# Mutating a minibinder against an NAD(P)H-hydrate dehydratase

The target was ADP-dependent (S)-NAD(P)H-hydrate dehydratase from Eubacteriales.

Target sequence: MIEINQDFADGVLHSRNPETNKNDYGRILCVCGSAGYTGAAYFSAQGAVRMGSGVVTLAVPQGAWPVLAVKLNEPVVRPVPQDENGRFSVDALPKLLALAEKADALLIGCGLGRSDTLTEIVCTLLEKAACQIVLDADGINSITGHKDILRRTAKPVVLTPHAGEFARLSGKPDATAADAAQFAQDDRCIVLYKGHRTRIFTPDGGCYRNTSGNPGMAKGGSGDVLAGMLVSLCGQGIDAVPAACTAAWLHGRAGDLAANALSEYGMTPSDMLTQLPILLKRYNSKTW

Starting binder: HRRRRGGPMTPEDRAERAEEIKRDQEEVADGLDYIVKSYKPKSSDKASLARLAAFAKQLKKMAADGDIDEAKYQEIYRQIKETLKKVMAAM

Predicted complex (target, then binder):
């Protein structure tokens, strides 16, 4: 068991080279959101922005596009075809595959909803994308009953389930952290098992435990911020296990600073987005 | 970091960017058409919805004509965002 702390994060993150440009810090594709359920897409895209991604593209169903295009400044928000229920249509798939081909890392799942069509879309992206994939929320739900896809991906997928999502994925209603550790080995993936002291299990039997965070973070949108931070680090060229560990640490630290500035009761994922860039001052190329 | 960029854009880089702008124009036009078709208008929304429909037609024509000037497209996109804000505020 390796504990994730500030020393761990300092071993992963580096000061930026002044001779770089936005393309040196990754192209992220987020496949997130549905009509009427735009907050997850917002928080995941902004998590990627605030974690330092060079270019963030957010692909959303056409019905979600107006809200997200208005609320987001930095991400490129791209409308794609939707079905009658405001979710991604199969007609979106050629566009999503073309975007994924250019991406350095891909986030799938935040706010997608569930349908047989989404299962087809998610499984096809998992099978065909060459880049590192982070699978969250309804992305994980979309592969329930189809978990063998995880062994066919180009790279081990990073799954970010909460307990309920993992229980459904594994087929074990009473699934435990030990079951998540075994799943990571058996199904060749990285499992960021969300909870009090989030744990990360690797396909080679590694285990990491986060040491940051507080109860105020248990609010809708917090996990979406984490997923965005994680995919951002992957897109910046950080290996998936160090990226997952560092994202969990910084996510918890952002939550701790928000609770300290406000309160555990009153803090929100928006406050965590405010704190994250302040935490990252530690890695500035110079002091001002 | 996965790729390096230095020096001026190659002809292939310019062609790739041109296709990206054309695709953006078409995608945004399709998104606007969807909103105009699907949004239930109020009397206060009529001018803004007509403006969104006009932007969709403009972007489709620009894409068809190969009018891929990035600065022009970005200014039209900014106006689209402002018009969307008005429609959403009237909701």
């Amino acid at each position: 068991m390796i504990e994730i702390n500030q020393d761990f994060a300092d071993g992963v993150l580096h000061s930026r080279n002044p001779e770089t440009n936005k393309n040196d810090y990754g192209r992220i594709l987020c496949v997130c959101g549905s009509a009427g359920y735009t907050g997850a897409a917002y928080f995941s895209a902004q998590g990627a922005v605030r974690m330092g991604s060079g270019v963030v593209t957010l692909a959303v169903p056409q019905g979600a596009w107006p809200v997200l295009a208005v609320k987001l400044n930095e991400p490129v928000v791209r409308p794609v075809p939707q079905d009658e229920n405001g979710r991604f249509s199969v007609d979106a798939l050629p566009k999503l595959l073309a975007l994924a081909e250019k991406a350095d890392a891909l986030l799938i799942g935040c706010g997608l909803g569930r349908s047989d069509t989404l299962t087809e879309i998610v499984c096809t992206l998992l099978e065909k994308a060459a880049c590192q994939i982070v699978l969250d929320a309804d992305g994980i739900n979309s592969i329930t009953g189809h978990k063998d896809i995880l062994r066919r991906t180009a790279k081990p997928v990073v799954l970010t389930p909460h307990a309920g999502e993992f229980a459904r994925l594994s087929g074990k209603p009473d699934a435990t952290a030990a079951d998540a550790a075994q799943f990571a080995q058996d199904d060749r993936c990285i499992v960021l098992y969300k909870g009090h002291r989030t744990r990360i299990f690797t396909p080679d039997g590694g285990c990491y435990r986060n040491t940051s965070g507080n109860p105020g973070m248990a609010k809708g949108g917090s996990g979406d911020v984490l997923a965005g931070m994680l995919v951002s680090l992957c897109g910046q060229g950080i290996d998936a296990v160090p990226a997952a560990c560092t994202a969990a640490w910084l996510h918890g630290r952002a939550g701790d600073l928000a609770a300290n500035a406000l309160s555990e009761y009153g803090m929100t994922p928006s406050d965590m987005l405010t704190q994250l860039p302040i935490l990252l001052k530690r890695y500035n190329s110079k002091t001002w | 970091h996965r790729r390096r960029r230095g020096g001026p854009m190659t002809p292939e880089d310019r062609a790739e960017r041109a296709e990206e702008i054309k695709r953006d124009q078409e995608e945004v036009a399709d998104g606007l058409d969807y909103i105009v078709k699907s949004y239930k208008p109020k009397s206060s929304d009529k001018a803004s919805l007509a403006r969104l429909a006009a932007f969709a037609k403009q972007l489709k024509k620009m894409a068809a004509d190969g009018d891929i000037d990035e600065a022009k497209y970005q200014e039209i996109y900014r106006q689209i965002k402002e018009t969307l804000k008005k429609v959403m505020a009237a909701m």

All structures and binding outcomes here were computed, and none was measured experimentally.

## Helix 1 and the N-terminal loop

The first mutation, Arg23→Asp, replaced a binder arginine in helix 1 that sat near the target's positively charged Arg78 and Lys102. The mutant was predicted to bind better than the starting design. Asp23 formed a salt bridge with target Lys95, so the gain likely came from trading repulsion for attraction. This mutant became the baseline, the best design so far and the one mutated next.

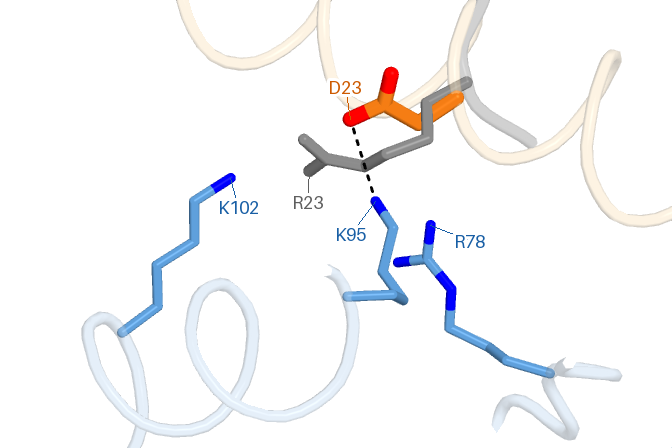
Arg23→Asp beside target Arg78, Lys95 and Lys102, with the old side chain gray, the new one orange and target residues blue. In every panel, a dashed line is a polar contact in that particular model; a bond that most other predictions lack is treated as absent in the text.

Gly31→Trp changed a helix 1 glycine that grazed target Gln62, Trp65 and Pro79. Binding was expected to be far weaker than the baseline's. The mutant could not be placed reliably on the target. Glycine lets a helix approach another surface closely, and tryptophan probably had no room.

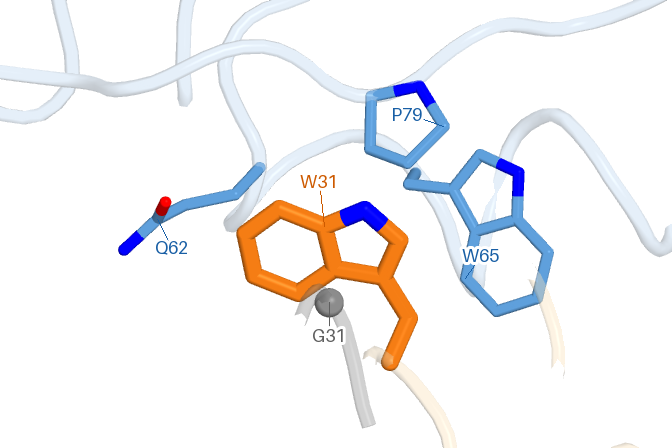
Gly31→Trp with target Gln62, Trp65 and Pro79.

In the binder's N-terminal loop, Arg4→Val removed a positive charge near target Arg27. Predicted binding was flat against the baseline. Val4 made no lasting contact, and the repulsion had perhaps cost little in a loop free to move. Arg4 stayed.

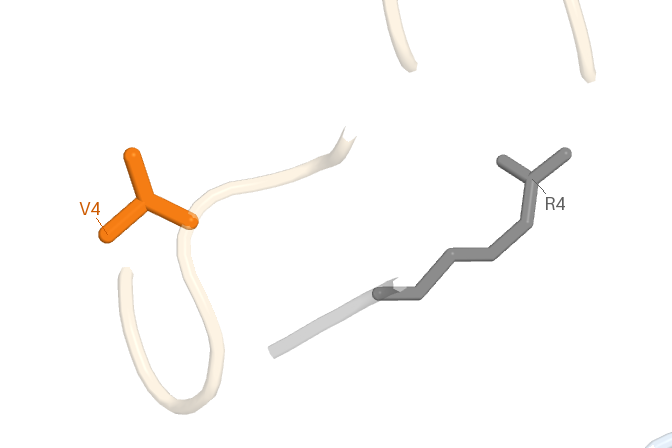
Arg4→Val, with the old binder laid onto the new pose and no target residue near enough to draw.

## Along helix 1, between target Arg78 and Pro66

Asp24→Leu replaced a binder aspartate that had formed a salt bridge with target Arg78 in the starting design but only brushed it in the baseline. Modelled binding improved greatly, and the mutation was carried forward. Leu24 lay against Arg78, while binder Glu20 gained a salt bridge to that same arginine. Arginine has a hydrocarbon stem and a charged tip, so it plausibly suited having both a nonpolar and an acidic partner.

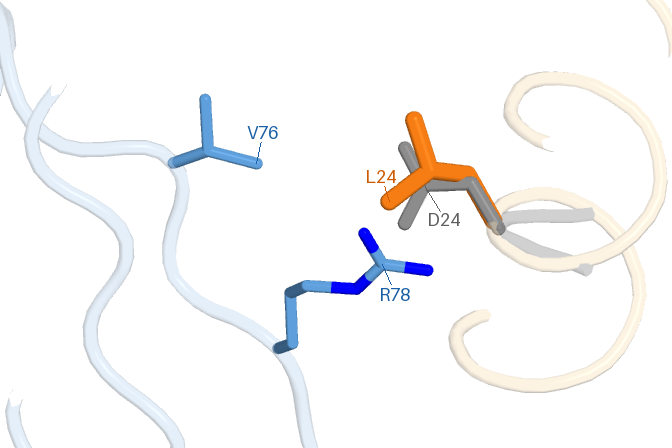
Asp24→Leu with target Val76 and Arg78.

Tyr34→Phe took the hydroxyl from a binder residue that rested on target Gln62, Gly63 and Gln82 and hydrogen-bonded to Gln82. The mutant was predicted to bind about as well as the baseline. Phe34 kept the packing without the hydrogen bond, suggesting that the bond added little. Tyr34 was retained.

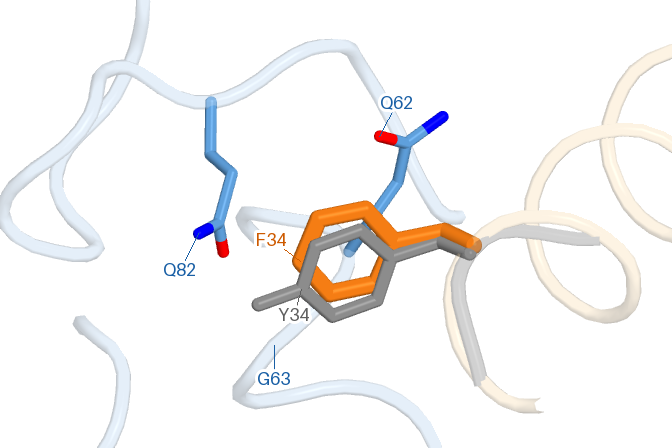
Tyr34→Phe with target Gln62, Gly63 and Gln82.

Glu20→Tyr replaced the binder glutamate that formed salt bridges with target Arg27 and Arg78. Expected binding was on par with the baseline's, and Glu20 stayed. Tyr20 only skimmed target Val76 and Arg78. The contacts did not explain why losing the bridges was tolerated.

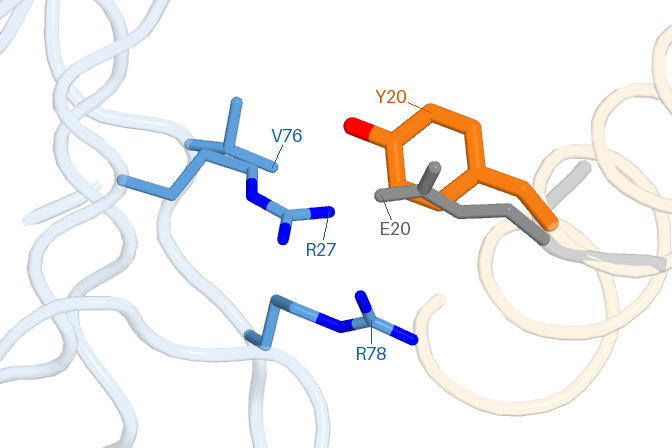
Glu20→Tyr with target Arg27, Val76 and Arg78.

Gly31→Tyr returned to the binder glycine lying lightly against target Gln62, Trp65 and Pro79. Predicted binding fell far below the baseline's. Tyr31 touched Gln62 and Pro79 and hydrogen-bonded to Gln62, but the binder shifted. Its Asp23 lost the bridge to target Lys95, and its Tyr34 lost both packing against target Gln62 and the hydrogen bond to Gln82. Making room for the ring apparently cost more than the new contacts repaid.

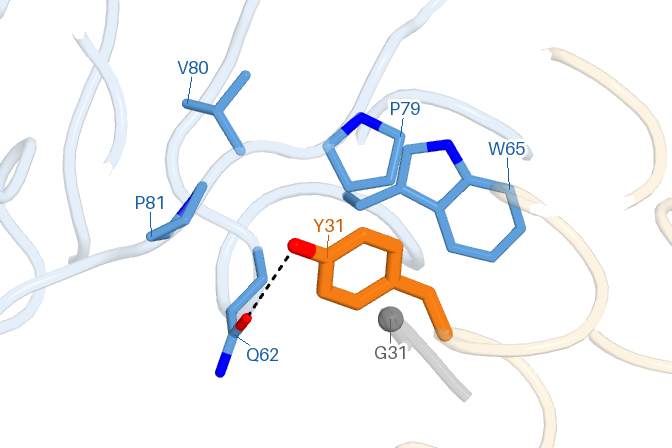
Gly31→Tyr with target Gln62, Trp65, Pro79, Val80 and Pro81.

Ile35→Thr put a smaller, more polar side chain where the binder met target Trp65 and Pro66. Computed binding improved, and Thr35 joined the baseline. It kept only the Pro66 contact. Binder Tyr39 now reached Pro66 too, while binder Lys81 lost a hydrogen bond to the backbone of target Ala69. The smaller residue may have let the helix settle around the proline, though the contacts left the cause uncertain.

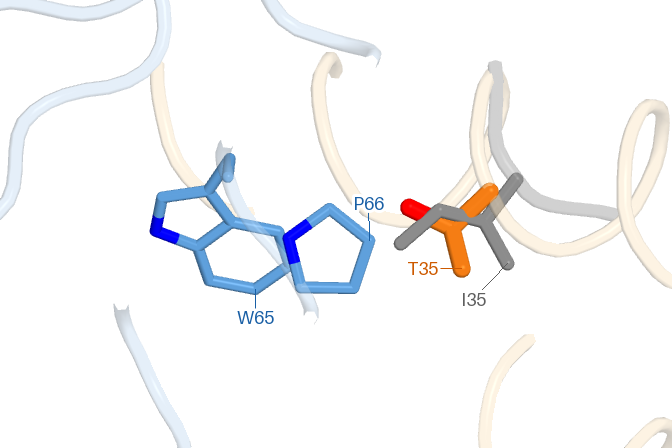
Ile35→Thr with target Trp65 and Pro66.

Asp23→Glu lengthened the binder side chain paired with target Lys95. The mutant was predicted to bind about equally well. Glu23 bridged to target Arg78 as well as Lys95, suggesting that charge mattered more here than reach. Asp23 stayed.

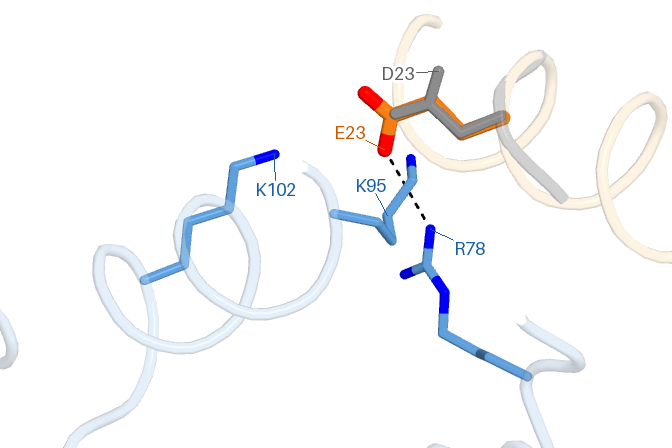
Asp23→Glu with target Arg78, Lys95 and Lys102.

## Helix 3, the loop and the surface around target Trp65

In binder helix 3, Lys85→Glu reversed the charge of a residue leaning on target Val70. Binding was expected to match the baseline's, and the mutation was not kept. Glu85 still touched Val70, as did binder Lys81 now, and binder Arg5 met target Asn23. Lysine and glutamate both have hydrocarbon stems, and either probably served against the valine.

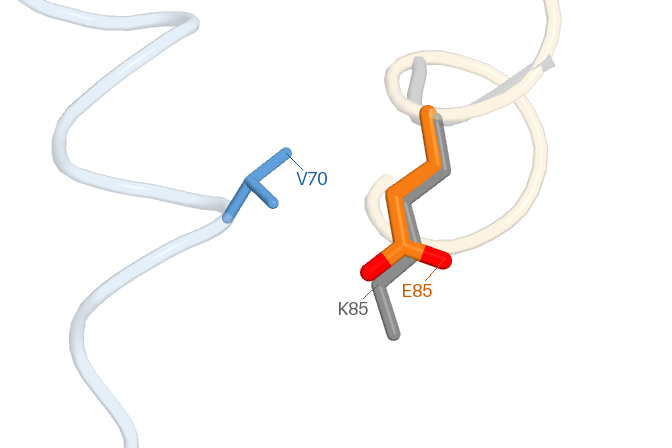
Lys85→Glu with target Val70.

Arg5→Lys altered a binder loop residue with no persistent target contact in the baseline. Modelled binding was flat. Lys5 just reached target Asn21 and Asp24, presumably too lightly to matter, and Arg5 remained.

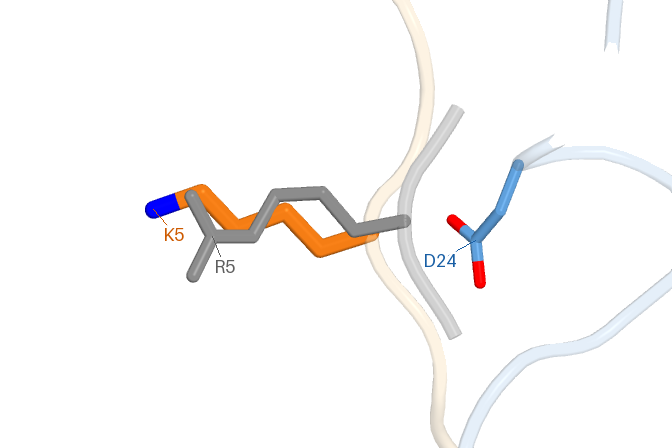
Arg5→Lys with target Asp24.

Leu32→Val shortened a helix 1 side chain that sat against target Trp65. Predicted binding held steady, so Leu32 was retained. Val32 still met Trp65, and binder Lys81 regained its hydrogen bond to the backbone of target Ala69. Either aliphatic residue seemed able to cover the tryptophan.

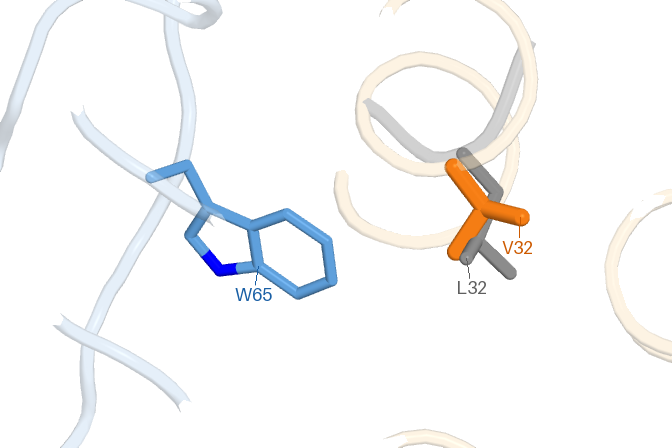
Leu32→Val with target Trp65.

Gly31→Ile introduced a branched aliphatic side chain where the binder grazed target Gln62, Trp65 and Pro79. The mutant was predicted to bind far worse than the baseline. No dependable binding arrangement emerged. Together with tryptophan and tyrosine, this pointed to bulk, aromatic or otherwise, as the likely problem, and Gly31 stayed.

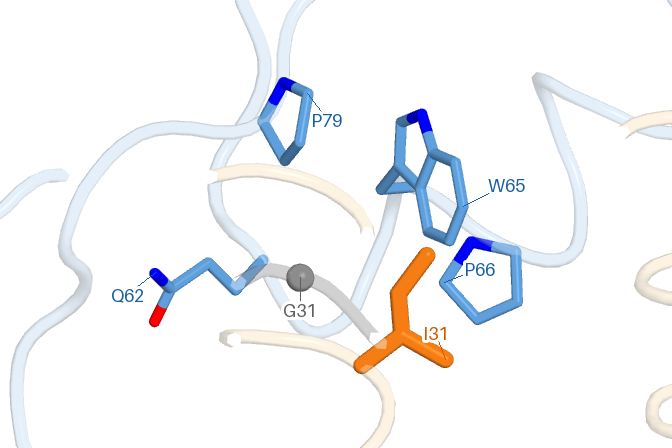
Gly31→Ile laid onto the earlier design's pose, with target Gln62, Trp65, Pro66 and Pro79.

## The target's charged surface and the strand around Val77

Glu27→Met neutralized a helix 1 residue that formed salt bridges with target Arg78 and Lys95 and lay against Pro79 and Lys95. Expected binding was level with the baseline's. Met27 nestled against Arg78, Pro79 and Lys95, while binder Glu20 lost its bridge to Arg78. Nonpolar contact may have offset the lost charge pairing. Glu27 was kept.

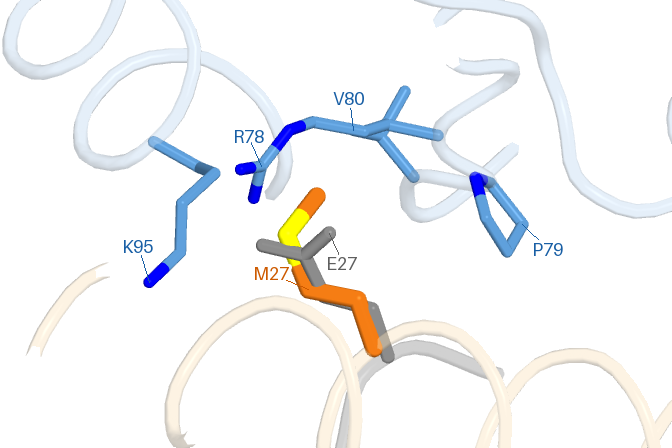
Glu27→Met with target Arg78, Pro79, Val80 and Lys95.

His1→Arg changed the binder's first residue, which had no stable partner on the target. Computed binding was essentially unchanged, and His1 stayed. Binder Arg1 and Arg3 both formed salt bridges with target Asp104, but the cost of ordering a flexible tail perhaps cancelled any benefit.

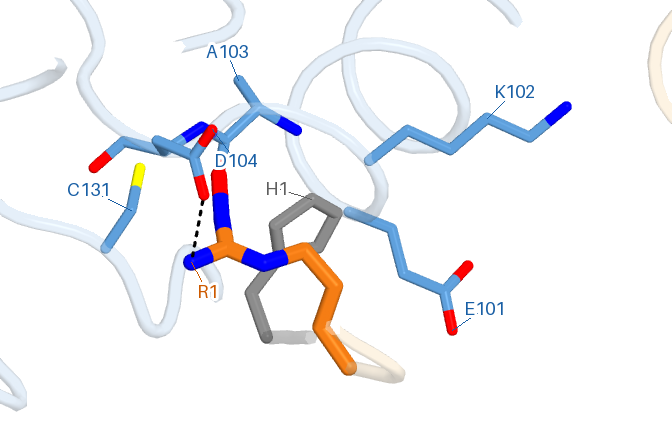
His1→Arg with target Glu101, Lys102, Ala103, Asp104 and Cys131.

Tyr77→Ala removed a ring in binder helix 3 that made only glancing contact with target Trp65, Ala69 and Val77. Predicted binding deteriorated, and the mutation was dropped. Ala77 had no consistent contact, and binder Lys81 moved its packing from target Ala69 to Val70. The tyrosine may have helped by positioning its neighbors.

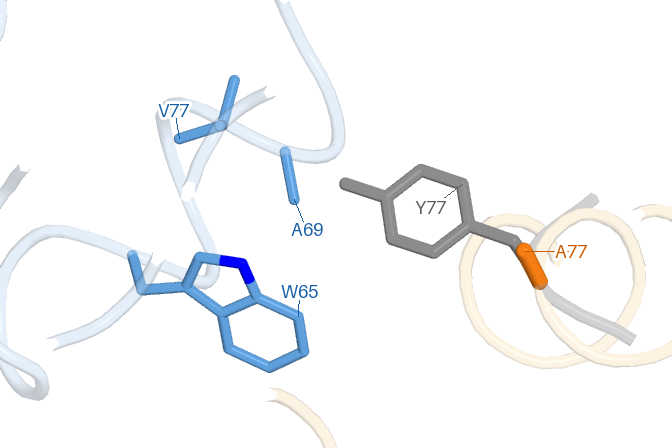
Tyr77→Ala with target Trp65, Ala69 and Val77.

## The whole interface

The best design combined Arg23→Asp, Asp24→Leu and Ile35→Thr. It was predicted to bind far better than the start, and its interface was modelled with confidence.

Final binder: HRRRRGGPMTPEDRAERAEEIKDLQEEVADGLDYTVKSYKPKSSDKASLARLAAFAKQLKKMAADGDIDEAKYQEIYRQIKETLKKVMAAM

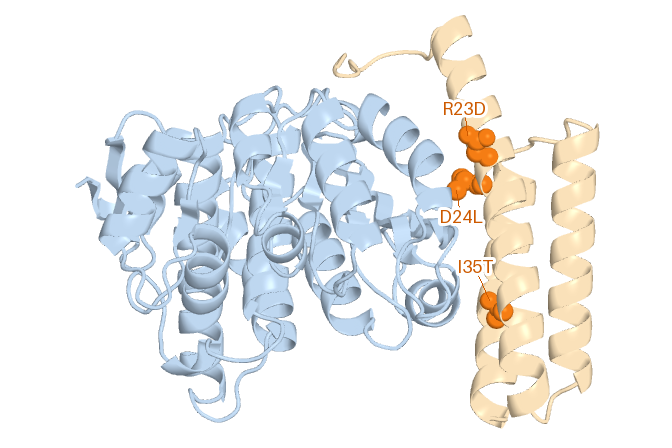
The final complex, with the target pale blue, the binder pale orange and side chains that differ from the start as orange spheres.

Facing target Arg78 and Lys95, the predictions favored an acid at binder position 23, either aspartate or glutamate, and nonpolar leucine at 24. Binder Glu20 and Glu27 added salt bridges, though each tolerated the uncharged replacement tried.

Over target Trp65, Pro66 and Val70, the favored design presented a largely nonpolar face of Val28, Leu32, Tyr39, Leu84 and Met88, with threonine preferred to isoleucine at 35. Binder Lys81 hydrogen-bonded to target Asn73 and the Leu72 backbone. Among these binder positions, only 32 and 35 were varied. Either tyrosine or phenylalanine served at 34, and changes in the N-terminal loop made little difference.

The predictions argued against arginine at binder position 23, against trimming Tyr77 to alanine and, most strongly, against putting a bulky side chain in place of Gly31.